Sequence edits to an antibody Fv against a Macrococcus glutaredoxin family protein

The target is a glutaredoxin family protein from Macrococcus.

Target sequence, possibly a single domain: MKELTLLVGNQCGLCNDAKIQIALAQEDADFAVHEININSDAALEEQYFMSIPVLLHNDVVIQEGHIDFVTILEYLSEN

Starting Fv, with heavy and light chains each numbered sequentially: VH: QVQLQESGPGLVKPSETLSLTCTVSGFSVSNSILHWVRQAPGKGLEWLGVIANEENTAYNTPFTSRLTISVDTSKNQFSLKLSSVTAADTAVYYCARQRKHAFEHWGQGTLVTVSS VL: EIVLTQSPDFQSVTPKEKVTITCRASQSIRSVLHWYQQKPDQSPKLLIKHVSELHSGIPSRFSGSGSGTDFTLTINSLEAEDAATYYCQQLRNLPLTFGQGTKLEIK

Here is the predicted structure of the unmutated complex.
């Protein structure tokens, strides 16, 4: 089972939509998501604060900002 | 066997809050993607909103300021509250369960009339 | 918001005829389009998911096709029990939307 990482933050207007998109993708594919709040890590905050939410797999950015379940499924089918 | 059933008052006065509950069986509301849909008399289907995994909600644009969808896991129920209703909110209200991106299971629907 | 426009709004049909209903999306929804049947005073019932996948228990006279923005529901050899209103629905983007409906009546 693949494990993806979702980077979120305390001020994240699109994070709720991202979680809905992840739930839609999980209807079709088996994967887990580990959520990390970037506000607890200065390096992550500096790198990602303008980009959250960010969906990663092994440090590869799948999508950021507007996360789309179809794109998640396409990524998982190719990787 | 999967079932959903709407319940609540059939008559609501203008400006008050419409409150409905969907009681489900055959699955848990906890790890589900659940929707409310309504249909005004003689009209088509209108999507109201979704709750995913108890917490993540999205609402149709006209309802974002008036609509709340929530889950009660102890009763295996989810609920709709629509505030400040008018006659335009008169409709049959349906709850639905999503599986494989489609609304696979629907409640029977309950008519709510908004009238003085 | 993605608008789904069905055609026709209404059709009077004869049993055993082939009936075609169309659904056009205002932008591409790839293959996340579903069809529902609603008989009078009943809840909607899922017929077809993902354009062409027949839902469990639905008769094989129902079929779907299309891609992108143009989609079709076909009833081969219509039966009297098929008199109903039919809705397409997209789940590609929030907010979710339904077509305005197509009502079929038996002559």
């Amino acid at each position: 089972m693949k494990e993806l990482t979702l980077l979120v933050g305390n001020q994240c207007g699109l994070c709720n939509d991202a979680k809905i998109q992840i739930a839609l993708a999980q209807e079709d594919a088996d994967f887990a998501v580990h959520e990390i709040n970037i506000n607890s890590d200065a390096a992550l905050e500096e790198q990602y604060f303008m980009s959250i939410p960010v969906l990663l797999h092994n440090d590869v950015v799948i999508q950021e900002g507007h996360i789309d379940f179809v794109t998640i499924l396409e990524y998982l089918s190719e990787n | 066997q999967v079932q959903l059933q709407e319940s609540g008052p059939g008559l609501v006065k203008p400006s008050e809050t419409l409150s409905l509950t969907c009681t489900v069986s055959g699955f848990s509301v906890s790890n589900s993607i659940l929707h409310w849909v309504r249909q005004a008399p003689g009209k088509g289907l209108e999507w109201l909103g979704v709750i995913a995994n108890e917490e993540n909600t999205a609402y149709n644009t006209p309802f974002t300021s008036r609509l709340t969808i929530s889950v009660d896991t102890s009763k295996n129920q989810f609920s709709l509250k629509l505030s400040s209703v008018t006659a335009a909110d008169t409709a049959v209200y349906y709850c639905a369960r999503q599986r494989k991106h489609a609304f696979e299971h629907w409640g029977q629907g309950t008519l709510v009339t908004v009238s003085s | 918001e993605i608008v789904l426009t069905q055609s026709p709004d209404f059709q009077s049909v004869t049993p055993k005829e082939k009936v075609t209903i169309t659904c056009r999306a205002s932008q591409s929804i790839r293959s996340v389009l579903h069809w529902y049947q609603q008989k009078p005073d009943q809840s909607p019932k899922l017929l077809i998911k993902h354009v062409s996948e027949l839902h469990s228990g639905i008769p094989s006279r129902f079929s779907g096709s299309g891609s992108g923005t143009d989609f079709t529901l076909t009833i081969n050899s219509l039966e009297a029990e098929d008199a109903a209103t039919y809705y397409c629905q997209q789940l590609r983007n929030l907010p979710l939307t339904f077509g305005q409906g197509t009502k079929l009546e038996i002559k």

All structures and effects of edits described here are computational predictions, not measurements.

Trial 1. Heavy N56->M ranks worse than the starting design, which remains the incumbent. In CDR-H2, the asparagine rests against K19 and I20 of a target helix, and methionine does the same. Elsewhere, light R92 settles against target D68, while heavy Q98 loses its packing with target E27. The longer, nonpolar side chain finds no new partner and may be less suited to lying beside a lysine.

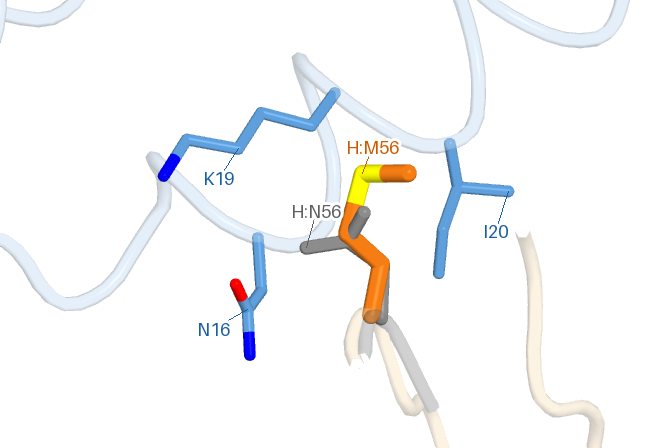
Heavy N56->M, with the old side chain in gray, the new one in orange and target N16, K19 and I20 in blue. The close-ups each come from a single predicted structure, whose polar contacts are dashed; some don't hold up in repeat predictions, and the text doesn't count them.

Trial 2. Heavy V50->W + heavy Q98->Y is a large predicted loss. In the incumbent, heavy V50 of CDR-H2 grazes target I20, and heavy Q98 of CDR-H3 lies against target E27 and hydrogen-bonds to it. The variant cannot be placed reliably on the target, so its contacts are unknown. Either aromatic ring could crowd the interface, but their effects cannot be separated.

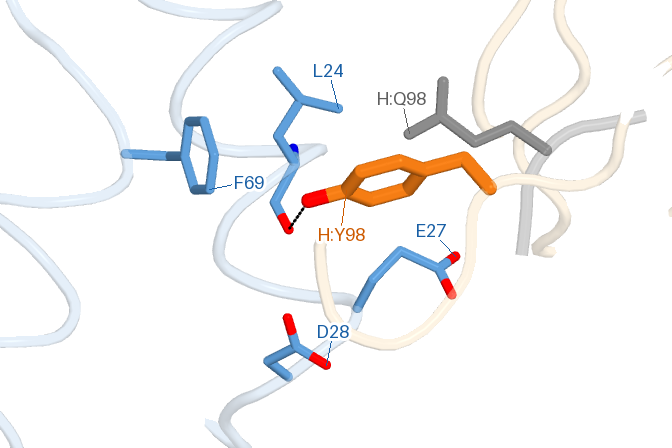
Heavy Q98->Y with target L24, E27, D28 and F69.

Trial 3. Heavy H101->L is predicted to destabilize the complex severely. This CDR-H3 histidine sits among target L24, E27 and F69. It hydrogen-bonds to target D28 and the L24 backbone, and its own backbone bonds to E27. No dependable arrangement emerges for the variant. Leucine has no side-chain donor or acceptor, which suggests that nonpolar bulk alone is insufficient here.

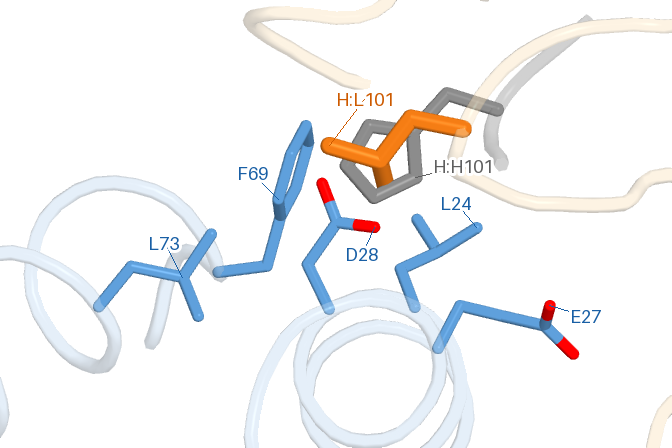
Heavy H101->L with target L24, E27, D28, F69 and L73.

Trial 4. Heavy R99->E ranks about level with the incumbent and is not kept. Arginine and glutamate at this CDR-H3 position both make only marginal contact with target E27. Such weak engagement probably explains why even a charge reversal makes little difference.

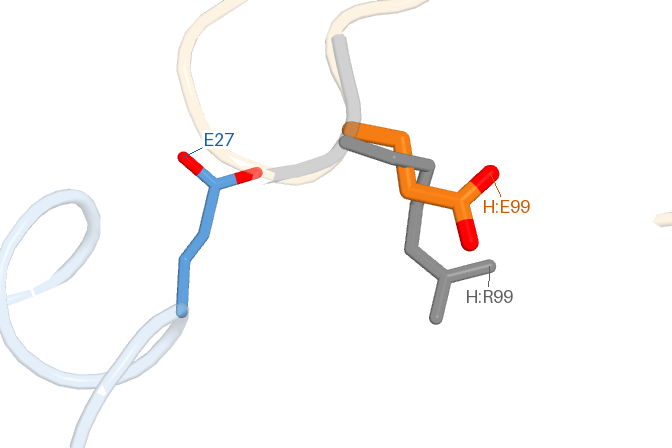
Heavy R99->E with target E27.

Trial 5. Heavy Q98->H leaves predicted binding essentially unchanged, and the incumbent stands. Histidine gives up the glutamine's hydrogen bond and packing with target E27 and leans on target L24 instead. The new nonpolar contact may compensate for the lost polar one.

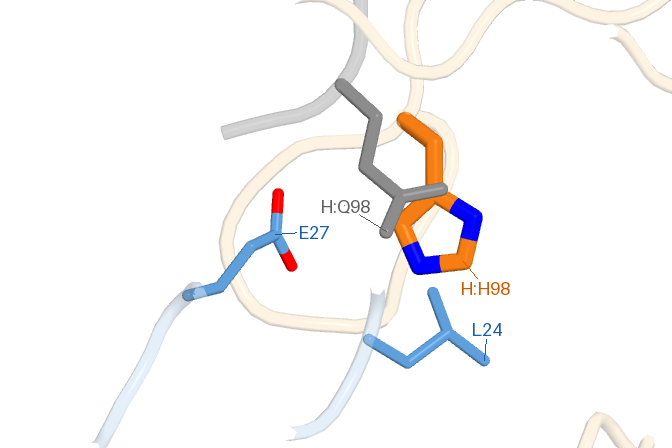
Heavy Q98->H with target L24 and E27.

Trial 6. Heavy A52->L gives a far poorer predicted binder. The CDR-H2 alanine lightly brushes target I20 and A23, while the leucine variant has no trustworthy placement. Sparse contact need not mean spare room: the target helix may pass too close to admit a larger, branched side chain.

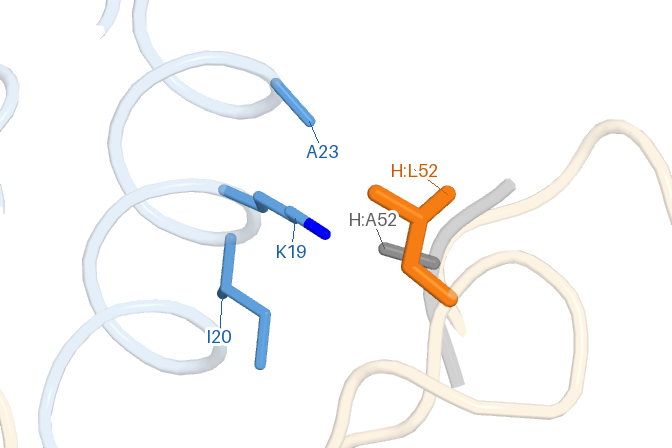
Heavy A52->L with target K19, I20 and A23.

Trial 7. Heavy N56->D + heavy H101->Q is predicted to be roughly neutral and is not carried forward. The aspartate stays against target K19 but no longer packs with I20. The glutamine preserves the histidine's hydrogen bonds to target L24, E27 and D28 and its contact with F69, but loses the packing against L24 and E27. Light R92 also gains packing with target D68. Glutamine's amide appears able to take over the polar role of the ring, although a neutral pair can conceal opposing effects.

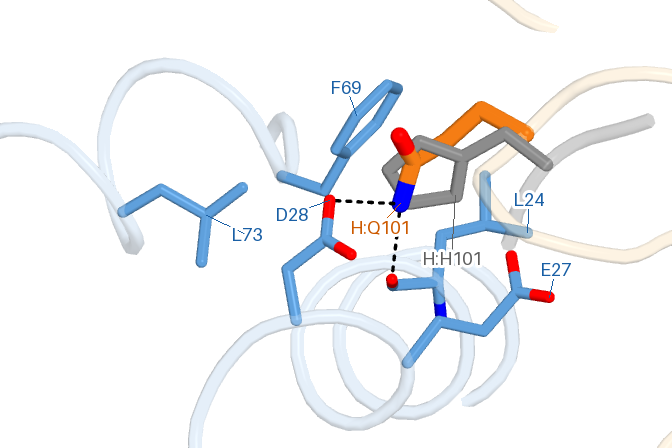
Heavy H101->Q with target L24, E27, D28, F69 and L73.

Trial 8. Heavy N56->D alone is a predicted gain and becomes the incumbent. Aspartate again keeps the contact with target K19 and gives up that with I20. A negative charge beside the lysine is a plausible benefit, although no salt bridge is modelled. Comparison with trial 7 suggests that heavy H101->Q cancels this gain in that background.

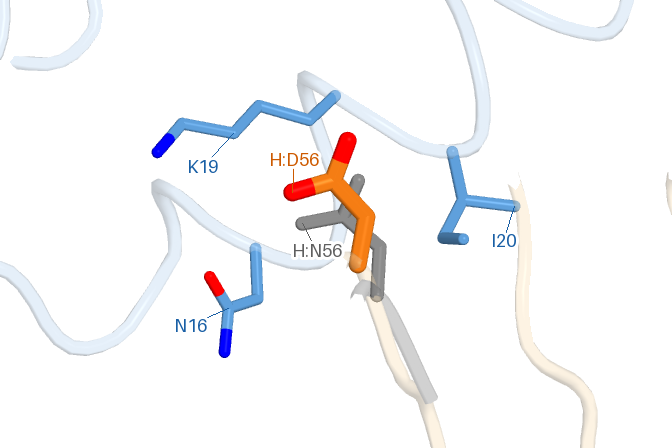
Heavy N56->D with target N16, K19 and I20.

Trial 9. Heavy H101->R ranks far worse than the new incumbent. Arginine forms a salt bridge with target D28 and retains the F69 contact and the backbone hydrogen bond to E27. However, it loses the hydrogen bond to the target L24 backbone and the packing against L24 and E27. Close fit seems to matter more at this site than a complementary charge.

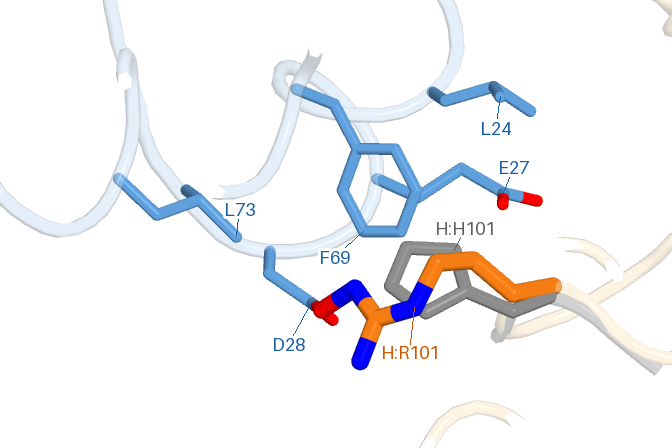
Heavy H101->R with target L24, E27, D28, F69 and L73.

Trial 10. Heavy D56->E is expected to hurt binding, so aspartate stays. Both side chains lie against target K19, and the contacts do not explain the difference. Since the charge is the same, glutamate's extra methylene may position the carboxylate less well or add unhelpful flexibility. The result with methionine also fits a preference for short side chains.

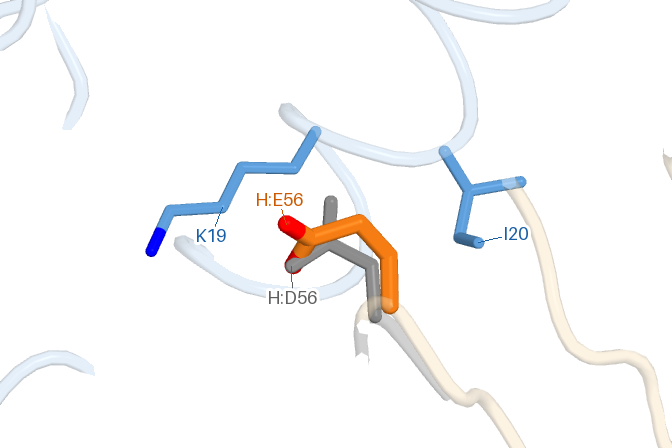
Heavy D56->E with target K19 and I20.

Trial 11. Heavy Q98->H, now in the presence of heavy D56, ranks about the same as the incumbent and is set aside. Histidine again trades target E27 for L24. Around it, heavy I33 gains contact with target L24, light R30 a salt bridge with target D68, and the light R92 backbone a hydrogen bond to target Q21. Heavy H101 meanwhile loses its bond to the target L24 backbone and its packing with E27. These gains and losses apparently balance.

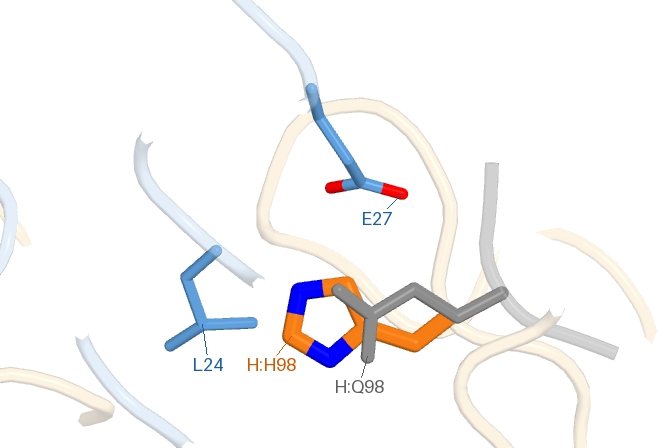
Heavy Q98->H with target L24 and E27.

Trial 12. Light R92->L yields a far better predicted binder, which becomes the incumbent. The CDR-L3 arginine lies against target D68 and V70 and forms a salt bridge with D68. Leucine keeps both packing contacts, and its backbone gains a hydrogen bond to target Q21. Light R30 in CDR-L1 takes over the salt bridge to D68 and adds a hydrogen bond to target T71, while heavy I33 gains contact with target L24. A compact nonpolar side chain probably suits V70 and leaves D68 available to light R30. Several of these contacts also appear in trial 11 without a net benefit, so the leucine itself, or keeping the heavy-chain hydrogen bonds intact, may matter as well.

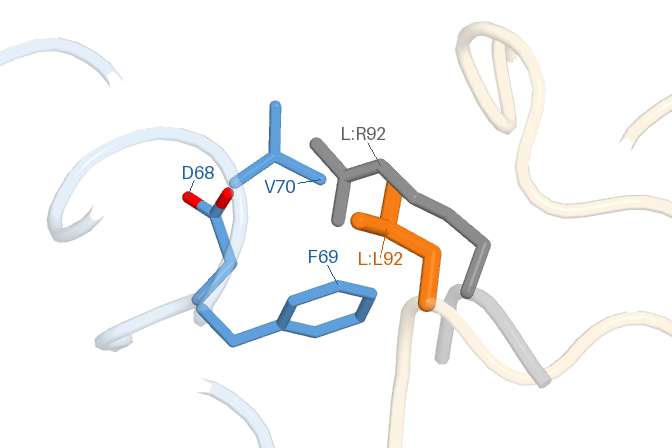
Light R92->L with target D68, F69 and V70.

Trial 13. Light N93->Y brings no appreciable predicted change and is not adopted. The CDR-L3 asparagine only skims target Q21, and tyrosine skims Q21 and D68, so the larger ring adds little. Light R30 loses its salt bridge with target D68, which suggests that this bridge alone does not account for the gain in trial 12.

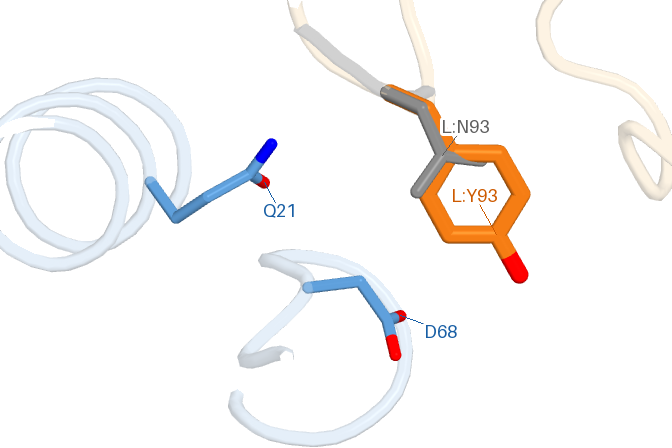
Light N93->Y with target Q21 and D68.

Trial 14. Heavy D56->R + light L94->Y is expected to hurt binding greatly. In the incumbent, heavy D56 meets target K19, and light L94 of CDR-L3 rests on target D17 and I20. The variant's position on the target is too uncertain to assign contacts. Arginine might repel the lysine, and tyrosine might be too large for the leucine's site, but neither edit is tested alone.

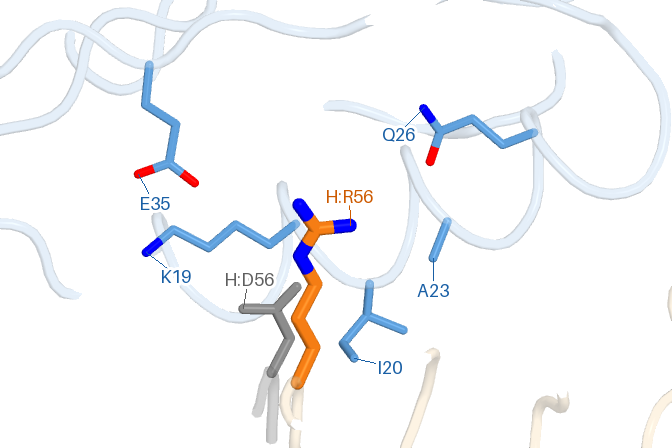
Heavy D56->R with target K19, I20, A23, Q26 and E35.

Trial 15. Heavy H101->Q + light L91->H is predicted to stabilize the complex, and both edits are kept. Glutamine retains the histidine's hydrogen bonds and its packing with target L24 and F69, and exchanges packing against E27 for a further hydrogen bond to that residue. In CDR-L3, light L91 presses against target L24, whereas its replacement makes only glancing contact with L24 and F69. Heavy Q98 gains contact with target L24 as heavy I33 loses it. The added bond may contribute, but trials 7 and 8 imply a cost for the same glutamine in an earlier background, and the light-chain edit is never isolated. The gain therefore belongs to the pair.

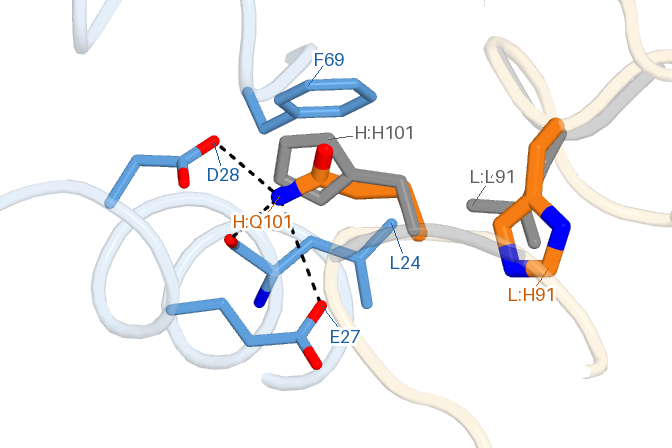
Heavy H101->Q + light L91->H with target L24, E27, D28 and F69.

The best design overall is that of trial 15, carrying heavy N56->D + heavy H101->Q + light L91->H + light R92->L. It ranks far better than the starting design, and its interface is predicted with confidence.

Final Fv: VH: QVQLQESGPGLVKPSETLSLTCTVSGFSVSNSILHWVRQAPGKGLEWLGVIANEEDTAYNTPFTSRLTISVDTSKNQFSLKLSSVTAADTAVYYCARQRKQAFEHWGQGTLVTVSS VL: EIVLTQSPDFQSVTPKEKVTITCRASQSIRSVLHWYQQKPDQSPKLLIKHVSELHSGIPSRFSGSGSGTDFTLTINSLEAEDAATYYCQQHLNLPLTFGQGTKLEIK

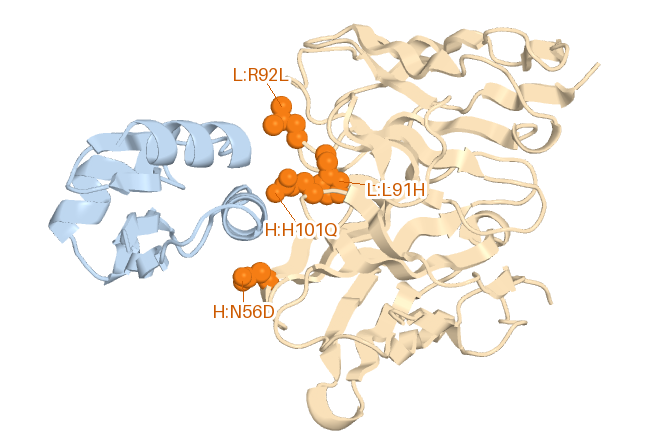
The whole final complex, with the target in pale blue, the binder in pale orange and side chains that differ from the start as orange spheres.

The predictions favor a binder that covers the target's nonpolar helical residues I20, A23, L24, F69 and V70 while supplying polar partners to the acidic residues nearby. CDR-H3 carries much of the hydrogen bonding: heavy Q98, K100 and Q101 all bond to target E27, and K100 forms a salt bridge with D28. Heavy position 101 is best served by a medium-sized polar side chain that reaches both the target L24 backbone and D28, either histidine or, together with light H91, glutamine. Heavy position 56 favors a short acidic side chain beside target K19. On the light chain, leucine at position 92 is preferred over arginine against target V70, with light R30 engaging target D68, T71 and E74. Heavy I33 and V50 and light V32 and L94 supply further nonpolar packing. Heavy H98, heavy E99 and light Y93 are tolerated without predicted benefit.

The predictions disfavor leucine or arginine at heavy 101, the longer methionine or glutamate at heavy 56, and leucine in place of the small heavy A52. They also argue against the bulky combinations heavy W50 with heavy Y98, and heavy R56 with light Y94, each assessed only as a pair.